# Mutating an antibody Fv against an unannotated bacterial protein

The target was an unannotated bacterial protein, or possibly one domain of it: MADPIIPVVLWRPHCPFCRMLFSGIEQHGLKVELRNIWEDDEARTLLNQRIGSETVPSVLVGDEILVNPSITELMAVMREANK

The starting Fv, with VH and VL each numbered sequentially, was: VH: EVQLVESGGGLVQPGGSLRLSCAASGFDMSSFAMNWVRQAPGKGLEWVGEIFIELLGYTTHYAESVKGRFTISRDDSKNSLYLQMNSLKTEDTAVYYCARLEQTPGDDDPGYIELDPWGQGTTVTVSS VL: DIVMTQTPLSLSVTPGQPASISCKSSQSLQDDNGYTYLNWVLQKPGQSPQRLIYEVSNKASGVPDRFSGSGSGTDFTLKISRVEAEDVGVYYCMQELGFITFGQGTKLEIK

Modelled complex:
């Protein structure tokens, strides 16, 4: 049986949209990995490579990247990816 | 009532240490990033540092002027924020405020970030 | 660090007259999502600072209609259309795009 995909949330301090997403993550008990692009040069580089900017929050779900998703959008993508 | 109350200020000699506390009431501190801001006599506001929530690994950041000398910590079970100040300098003389980083989201709106509330402040005097 | 520069540093205003405070940042305060990280804070005499305006132009709860904020990018303005005695204090702009920094403050006095 395949392990469920753990989304990777790329975020930064002082990000209102990040906080909105974090609130949804906690509310739904979603298990995620968090990478702070201000402290994690590898994550910052990855984000620029994937989307050409430092727009956060951005969420990696397997091979997909979601730019500034709602919790509803994230959960929908997660459901599809874990099929 | 949402409130922050600082304590622990006093007179200390250069090179000394002091620990400030900030007690939160009327809200659950564990849900919020917290900040220290200081104000030297007759001067403007200067950000000192921040500490984030448990989900974010209690990440801390500091102003360059205090980095390596000051440490921010929190104890969410006591609804309390702390500032450990080491190797104090006369330039650290100030009123120290704690402040909550508040976000007030709407339905589909992330809301806005602001510092609210602020505590009343506690005075630190570094003098020989 | 993002430098915030306020002008003037001091204002003396006759009650009922307007006041205007400028705040300039060393770089744009707008992120890729369109959020602009500019707030205004008021410190009344003998009090701790308090929120006033968030994200450029939105008044915090309880702030009178005579206060308004405007601007974009690097140039921002706080206006008081008719200054009242209770408006005395020091006004700070602050930014949160990077690590928090404040302007120098503008002291508003009644003459």
């Amino acid at each position: 049986m395949a392990d469920p995909i753990i989304p990777v949330v790329l975020w930064r301090p002082h990000c209102p949209f990040c906080r909105m997403l974090f609130s949804g993550i906690e509310q739904h008990g979603l298990k995620v990995e968090l990478r702070n692009i201000w402290e994690d040069d590898e994550a910052r580089t990855l984000l620029n490579q994937r989307i050409g900017s430092e727009t956060v929050p951005s969420v990696l779900v397997g091979d997909e990247i979601l730019v500034n998703p709602s919790i509803t959008e994230l959960m929908a993508v997660m459901r599809e990816a874990n099929k | 009532e949402v409130q922050l109350v600082e304590s622990g200020g006093g007179l200390v000699q250069p090179g000394g240490s002091l620990r400030l506390s900030c007690a939160a009431s009327g809200f659950d501190m564990s849900s919020f990033a917290m900040n220290w801001v200081r104000q030297a006599p007759g001067k403007g506001l200067e950000w000192v540092g921040e500490i984030f929530i448990e989900l974010l690994g209690y990440t801390t950041h500091y102003a360059e002027s205090v980095k390596g000398r000051f440490t921010i910590s929190r104890d969410d079970s006591k609804n309390s924020l702390y500032l450990q100040m080491n190797s104090l300098k006369t330039e650290d003389t100030a009123v120290y405020y704690c402040a909550r980083l508040e976000q007030t989201p709407g339905d589909d709106d992330p809301g806005y970030i602001e510092l609210d509330p602020w505590g009343q402040g506690t005075t630190v005097t570094v003098s020989s | 660090d993002i430098v915030m520069t306020q002008t003037p540093l001091s204002l003396s205003v006759t009650p009922g007259q307007p006041a205007s405070i400028s705040c300039k940042s060393s770089q744009s305060l707008q992120d890729d999502n369109g959020y602009t990280y500019l707030n205004w804070v008021l410190q009344k005499p003998g009090q701790s600072p308090q929120r006033l305006i968030y994200e450029v132009s939105n008044k915090a709860s309880g702030v009178p209609d005579r206060f308004s904020g405007s601007g974009s990018g690097t140039d921002f303005t706080l206006k008081i259309s008719r200054v009242e005695a209770e408006d005395v204090g020091v006004y700070y702009c602050m930014q949160e795009l990077g690590f928090i920094t404040f302007g120098q403050g503008t002291k508003l006095e009644i003459k």

All structures and binding outcomes described here are computed predictions, with no experimental measurements behind them.

## VH P110L and VL Y37L

The variant combining VH P110L and VL Y37L was predicted to bind far less avidly than the starting design, which remained the baseline. VH Pro110 in CDR-H3 had rested against target Pro16, Phe17 and Met20. VL Tyr37 in CDR-L1 had also touched target Pro16, while hydrogen bonding to target Arg12 and the His14 backbone. A leucine side chain cannot form those bonds, but the variant could not be placed reliably, and neither mutation could be singled out.

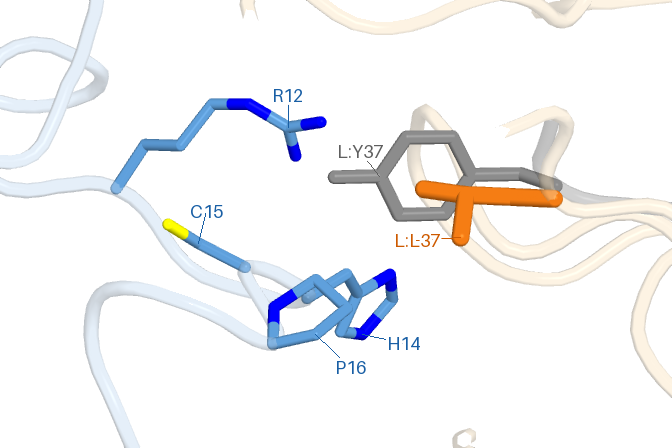
VL Y37L overlaid on the earlier pose, with the old side chain gray, the new one orange, and target Arg12, His14, Cys15 and Pro16 blue. The close-ups each come from a single predicted structure, whose polar contacts are dashed; some don't hold up in repeat predictions, and the text doesn't count them.

## VH S31D

VH S31D was expected to leave the strength of the complex essentially unchanged. Serine at this CDR-H1 position had made no lasting contact, whereas aspartate hydrogen bonded through its backbone to target Arg19. Such a bond does not require a carboxylate, which may explain why the added charge brought little. The mutation was not kept.

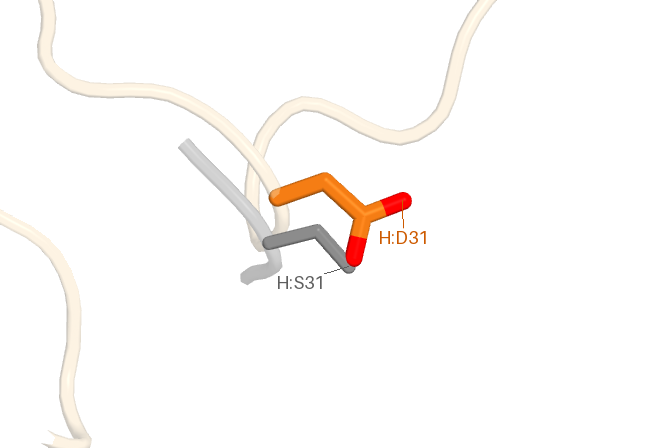
VH S31D, with no target residue near enough to be drawn.

## VH E50L and VL G98S

With VH E50L and VL G98S, predicted affinity decreased relative to the baseline, and both were discarded. The original residues had each hydrogen bonded to target His14, VL Gly98 through its backbone. Leucine removed a polar partner for the histidine, and serine may have altered the shape of CDR-L3, although no dependable pose was available to support either explanation.

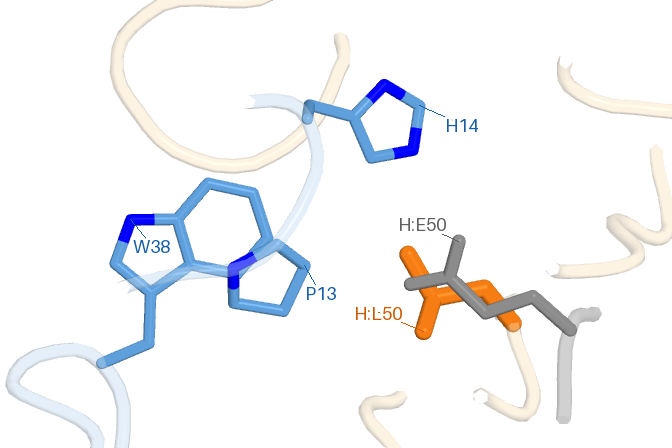
VH E50L with target Pro13, His14 and Trp38.

## VH D109G and VL Y35H

Together, VH D109G and VL Y35H hurt predicted binding, so the baseline stood. VH Asp109 had only grazed target Met20, while the ring of VL Tyr35 had lain against target Pro16. Glycine makes a loop more flexible, and histidine offers a smaller ring than tyrosine, but the variant's position was uncertain and the contacts did not identify a cause.

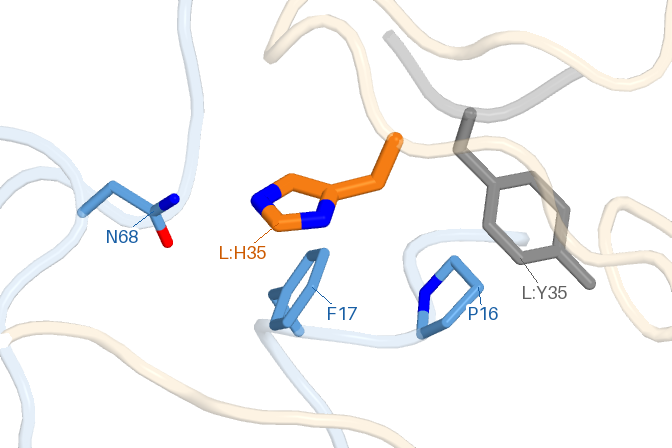
VL Y35H with target Pro16, Phe17 and Asn68.

## VH P110S and VL F99P

Per the model, VH P110S with VL F99P probably impaired recognition severely, and the pair was rejected. VH Pro110 had covered the nonpolar patch of target Pro16, Phe17 and Met20, and VL Phe99 in CDR-L3 had leaned on target Trp38. No convincing arrangement emerged for the variant. A polar serine and the loss of an aromatic ring plausibly weakened separate hydrophobic contacts at once.

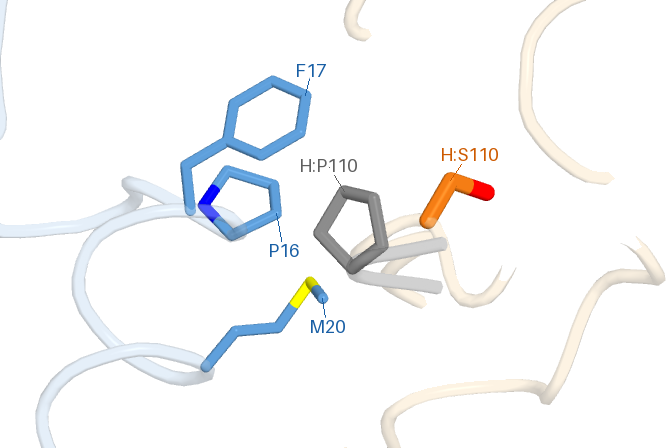
VH P110S with target Pro16, Phe17 and Met20.

## VL N33M

According to the structural model, VL N33M increased binding, and this variant became the baseline. Asparagine at this CDR-L1 position had touched target Phe17 and hydrogen bonded to target Asn68 and the Val56 backbone. Methionine gave up those bonds and settled against target Phe17, Thr55 and Asn68. Because interfacial hydrogen bonds must repay the cost of shedding water, a flexible nonpolar side chain beside the aromatic ring may have been worth more.

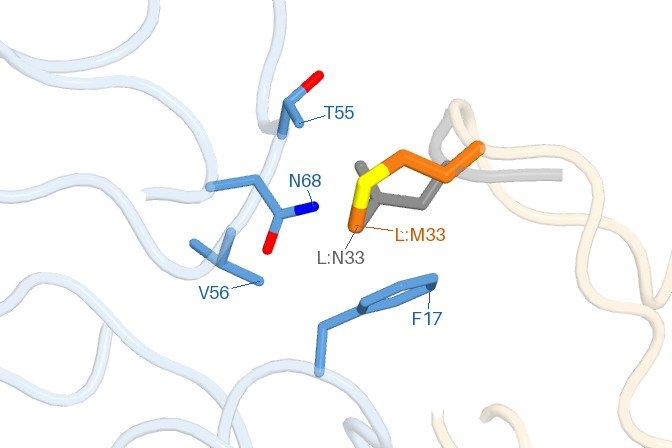
VL N33M with target Phe17, Thr55, Val56 and Asn68.

## VH T59R and VL M33D

The variant carrying VH T59R and VL M33D was predicted to bind much less avidly than the baseline and was dropped. VH Thr59 in CDR-H2 had scarcely reached target Glu39, whereas VL Met33 had fitted against target Phe17, Thr55 and Asn68. The new contacts could not be assigned with confidence. Placing a carboxylate beside the target's aromatic ring was plausibly costly, though the bulky arginine may also have contributed.

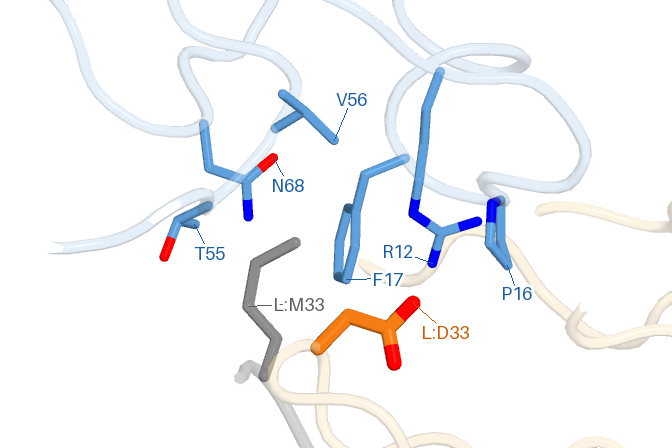
VL M33D with target Arg12, Pro16, Phe17, Thr55, Val56 and Asn68.

## VH L55N and VH I113L

VH L55N with VH I113L was expected to weaken the complex, and neither was retained. VH Leu55 in CDR-H2 had nestled among target Phe22, Ile25, Glu26 and Leu34, and VH Ile113 had met target Pro16. Asparagine seemed a poor match for that largely hydrophobic CDR-H2 site, but without a reliable pose its effect could not be separated from the altered branching in CDR-H3.

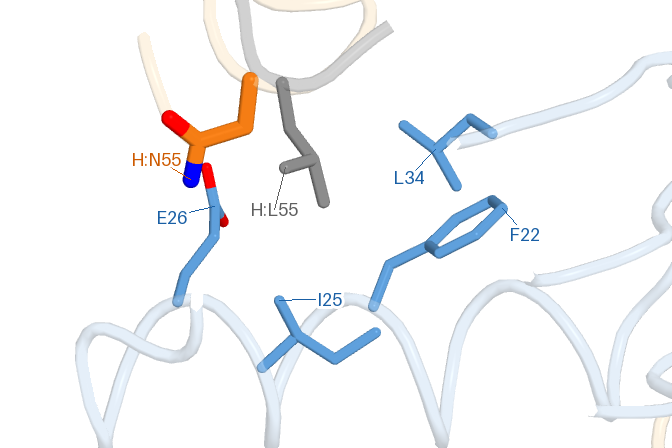
VH L55N overlaid on the earlier pose, with target Phe22, Ile25, Glu26 and Leu34.

## VL Y35H and VL E96A

The combination of VL Y35H and VL E96A helped predicted binding, and both entered the baseline. VL His35 kept the contact with target Pro16 and added one with target Phe17. In CDR-L3, VL Glu96 had rested against target His14, to which alanine now made a backbone hydrogen bond. Since VL Y35H had fared worse alongside VH D109G, its value may have depended on the surrounding sequence, or the alanine may have supplied the gain.

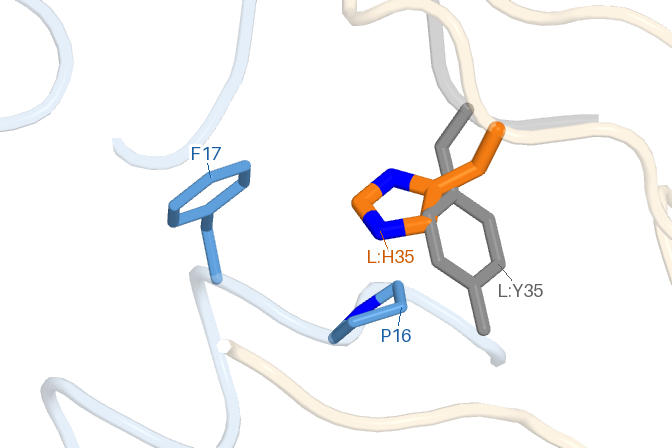
VL Y35H with target Pro16 and Phe17.

## VH S31D and VH L55F

With VH S31D and VH L55F, computed affinity increased, and the pair was carried forward. Phenylalanine retained the leucine's contacts with target Phe22, Glu26 and Leu34 and also reached target Ile25. VH Ser31 had by now acquired a backbone hydrogen bond to target Arg19, which aspartate merely brushed. Elsewhere, VH His61 gained contact with target Trp38, and VH Leu56 lost contact with target Leu34. Given that VH S31D alone had been neutral in the starting design, fuller coverage of the hydrophobic patch by the ring was the likelier explanation.

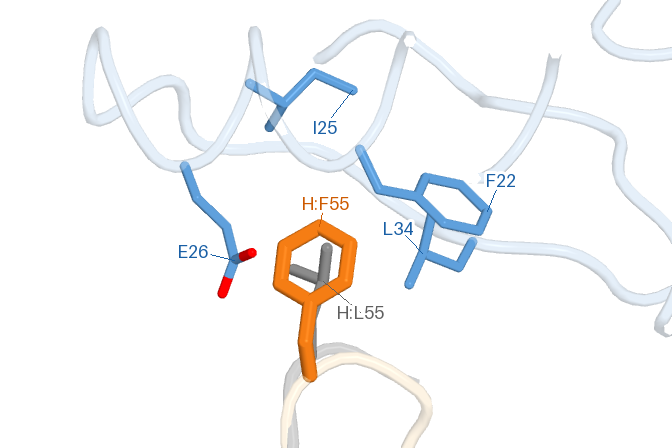
VH L55F with target Phe22, Ile25, Glu26 and Leu34.

## VH D109N

Per the model, VH D109N probably left recognition intact. Aspartate at this CDR-H3 position had made only glancing contact with target Met20, and asparagine made no persistent contact at all. The charge therefore appeared to matter little at this edge of the interface, and the baseline was unchanged.

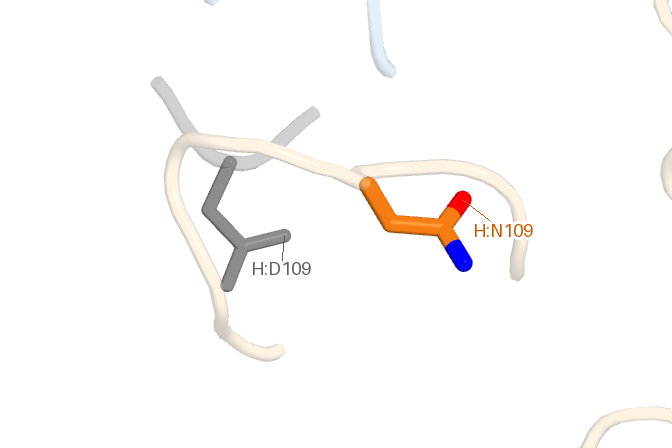
VH D109N, with the old binder overlaid on the new pose and no target residue close enough to show.

## VH Q103E and VH D109G

According to the structural model, VH Q103E with VH D109G left binding largely unaffected, and neither was adopted. VH Gln103 had lain against target Arg19, whereas glutamate met target Pro16, and glycine lost the faint contact with target Met20. VH Pro105 took over from VH Pro110 against target Pro16 and Phe17. Meanwhile, VH Glu50 gained packing with target His14, and VH His61 parted from target Trp38. These gains and losses may have roughly cancelled.

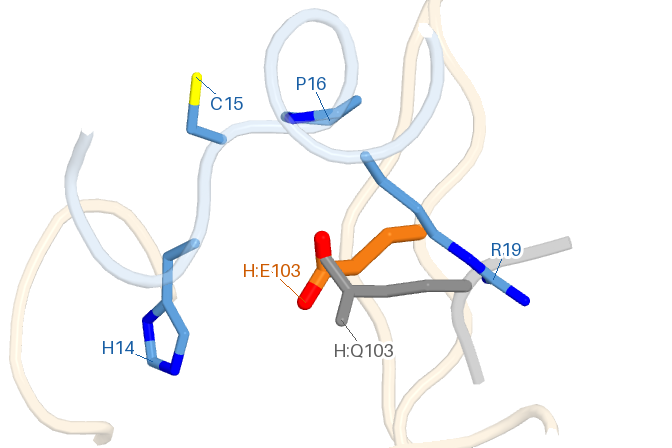
VH Q103E with target His14, Cys15, Pro16 and Arg19.

## VH L56Y and VH P110L

The variant with VH L56Y and VH P110L was predicted to bind far less avidly than the baseline and was set aside. In CDR-H2, tyrosine preserved the contacts with target Trp11 and Phe22. VH Leu110, however, held none of the proline's contacts with target Pro16, Phe17 and Met20. VL Tyr37 also lost its hydrogen bond to target Arg12, and VH His61 its contact with target Trp38. Every replacement of VH Pro110 had accompanied a large decline, suggesting that its rigid ring helped seat CDR-H3, although it was never mutated alone.

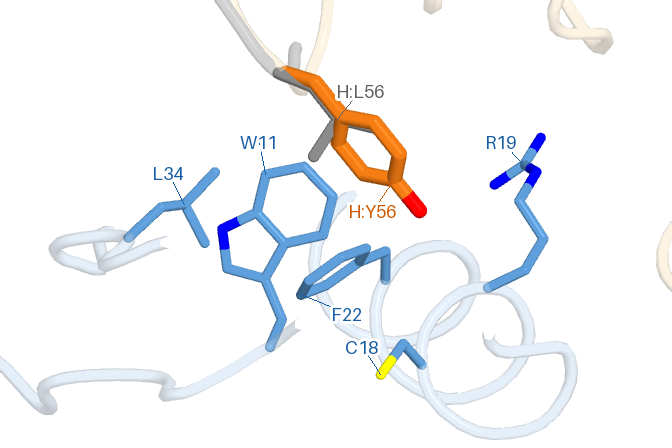
VH L56Y with target Trp11, Cys18, Arg19, Phe22 and Leu34.

## VH D31E

VH D31E was expected to leave the complex about as stable as before, so aspartate stayed. A marginal contact with target Arg19 became a hydrogen bond from the glutamate's backbone. As with the earlier exchange of serine for aspartate, gaining this bond made no evident difference, suggesting a tolerant, peripheral position.

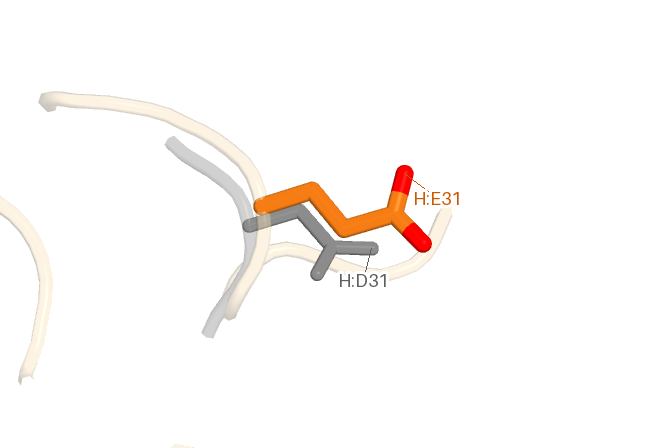
VH D31E, with no target residue within drawing range.

## VH T59K and VH D108L

With VH T59K and VH D108L, modelled affinity fell below that of the baseline, which was retained. VH Thr59 had skimmed target Trp11, Asn36 and Glu39. Lysine formed a salt bridge with that glutamate, but VH His61 lost its hydrogen bond to the same residue. In CDR-H3, leucine gave up the aspartate's slight contact with target Met20. The salt bridge may simply have displaced a useful interaction, though a cost from the leucine could not be excluded.

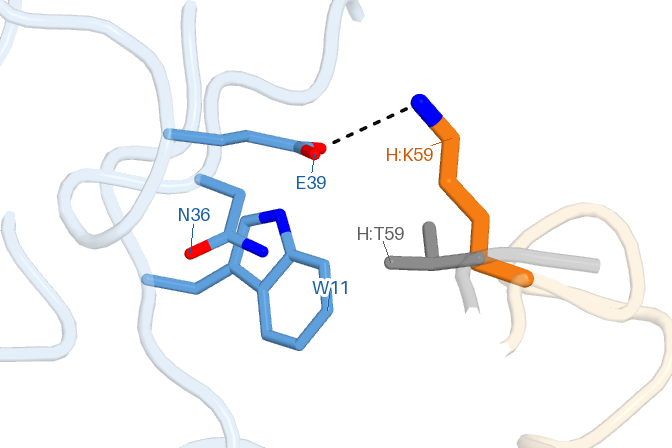
VH T59K with target Trp11, Asn36 and Glu39.

## VH F55V

The VH F55V mutation greatly hurt predicted binding and was rejected. Phenylalanine had spanned target Phe22, Ile25, Glu26 and Leu34, whereas valine only just reached the last of these. This single mutation isolated the importance of the position. Hydrophobicity alone was apparently insufficient when the side chain was too short to cover the patch.

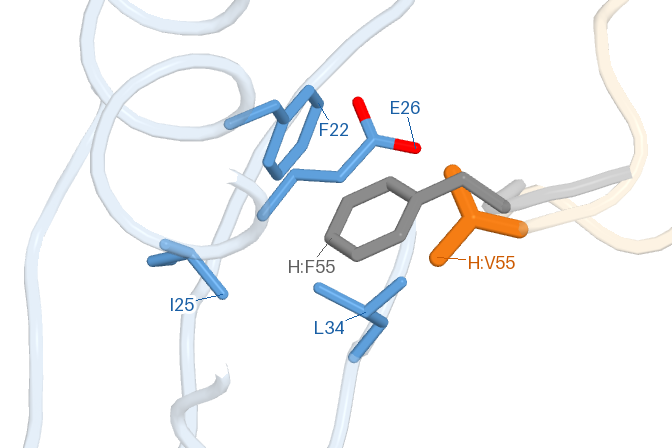
VH F55V with target Phe22, Ile25, Glu26 and Leu34.

## VH D31Y and VH F55R

Per the model, VH D31Y with VH F55R probably impaired recognition by a wide margin, and neither was kept. Tyrosine, like aspartate, hardly engaged target Arg19, although VH Gln103 gained a backbone hydrogen bond to it. VH Arg55 formed a salt bridge with target Glu26 but lost the ring's packing across target Phe22, Ile25, Glu26 and Leu34. In keeping with the valine result, the loss of nonpolar coverage seemed to outweigh the new polar bonds.

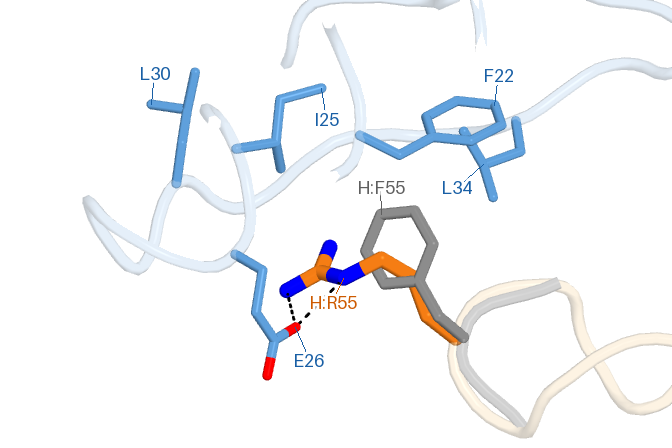
VH F55R with target Phe22, Ile25, Glu26, Leu30 and Leu34.

## The design with VH S31D and L55F and VL N33M, Y35H and E96A

The best design overall carried these five mutations. It was predicted to bind far better than the starting Fv, with moderate confidence in the modelled interface.

Its sequence was: VH: EVQLVESGGGLVQPGGSLRLSCAASGFDMSDFAMNWVRQAPGKGLEWVGEIFIEFLGYTTHYAESVKGRFTISRDDSKNSLYLQMNSLKTEDTAVYYCARLEQTPGDDDPGYIELDPWGQGTTVTVSS VL: DIVMTQTPLSLSVTPGQPASISCKSSQSLQDDMGHTYLNWVLQKPGQSPQRLIYEVSNKASGVPDRFSGSGSGTDFTLKISRVEAEDVGVYYCMQALGFITFGQGTKLEIK

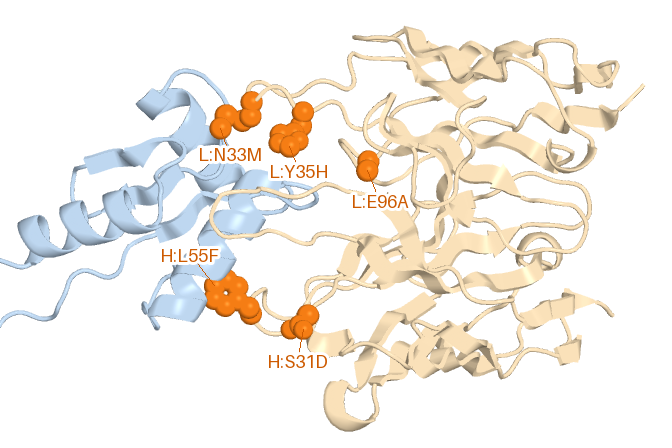
The whole final complex, with the target pale blue, the binder pale orange, and side chains that differ from the start as orange spheres.

The predictions favored close coverage of two nonpolar regions of the target. Around target Phe22, Ile25 and Leu34, they preferred a large hydrophobic side chain at VH 55, with phenylalanine the best of those tried and VH Leu56 alongside on target Trp11 and Phe22. Around target Pro16, Phe17 and Met20, they favored proline at VH 110 and methionine at VL 33. Histidine at VL 35 was favored only in combination with alanine at VL 96.

The preferred design also held a polar network, whose members were not tested singly. VH Glu50 and the backbones of VL Ala96 and Gly98 hydrogen bonded to target His14, VL Tyr37 and VL Asp31 engaged target Arg12, and VH His61 bonded to target Glu39 while joining the aromatic VL Phe99 against target Trp38.

The predictions argued against short or charged side chains at VH 55 and, on the weaker evidence of paired mutations, against asparagine there, aspartate at VL 33, basic residues at VH 59, and replacing VH Pro110 or the polar partners VH Glu50 and VL Tyr37. Conservative changes at VH 31 and VH 109 offered little. Overall, they favored extending hydrophobic contact while preserving the polar network over adding salt bridges at the expense of existing contacts.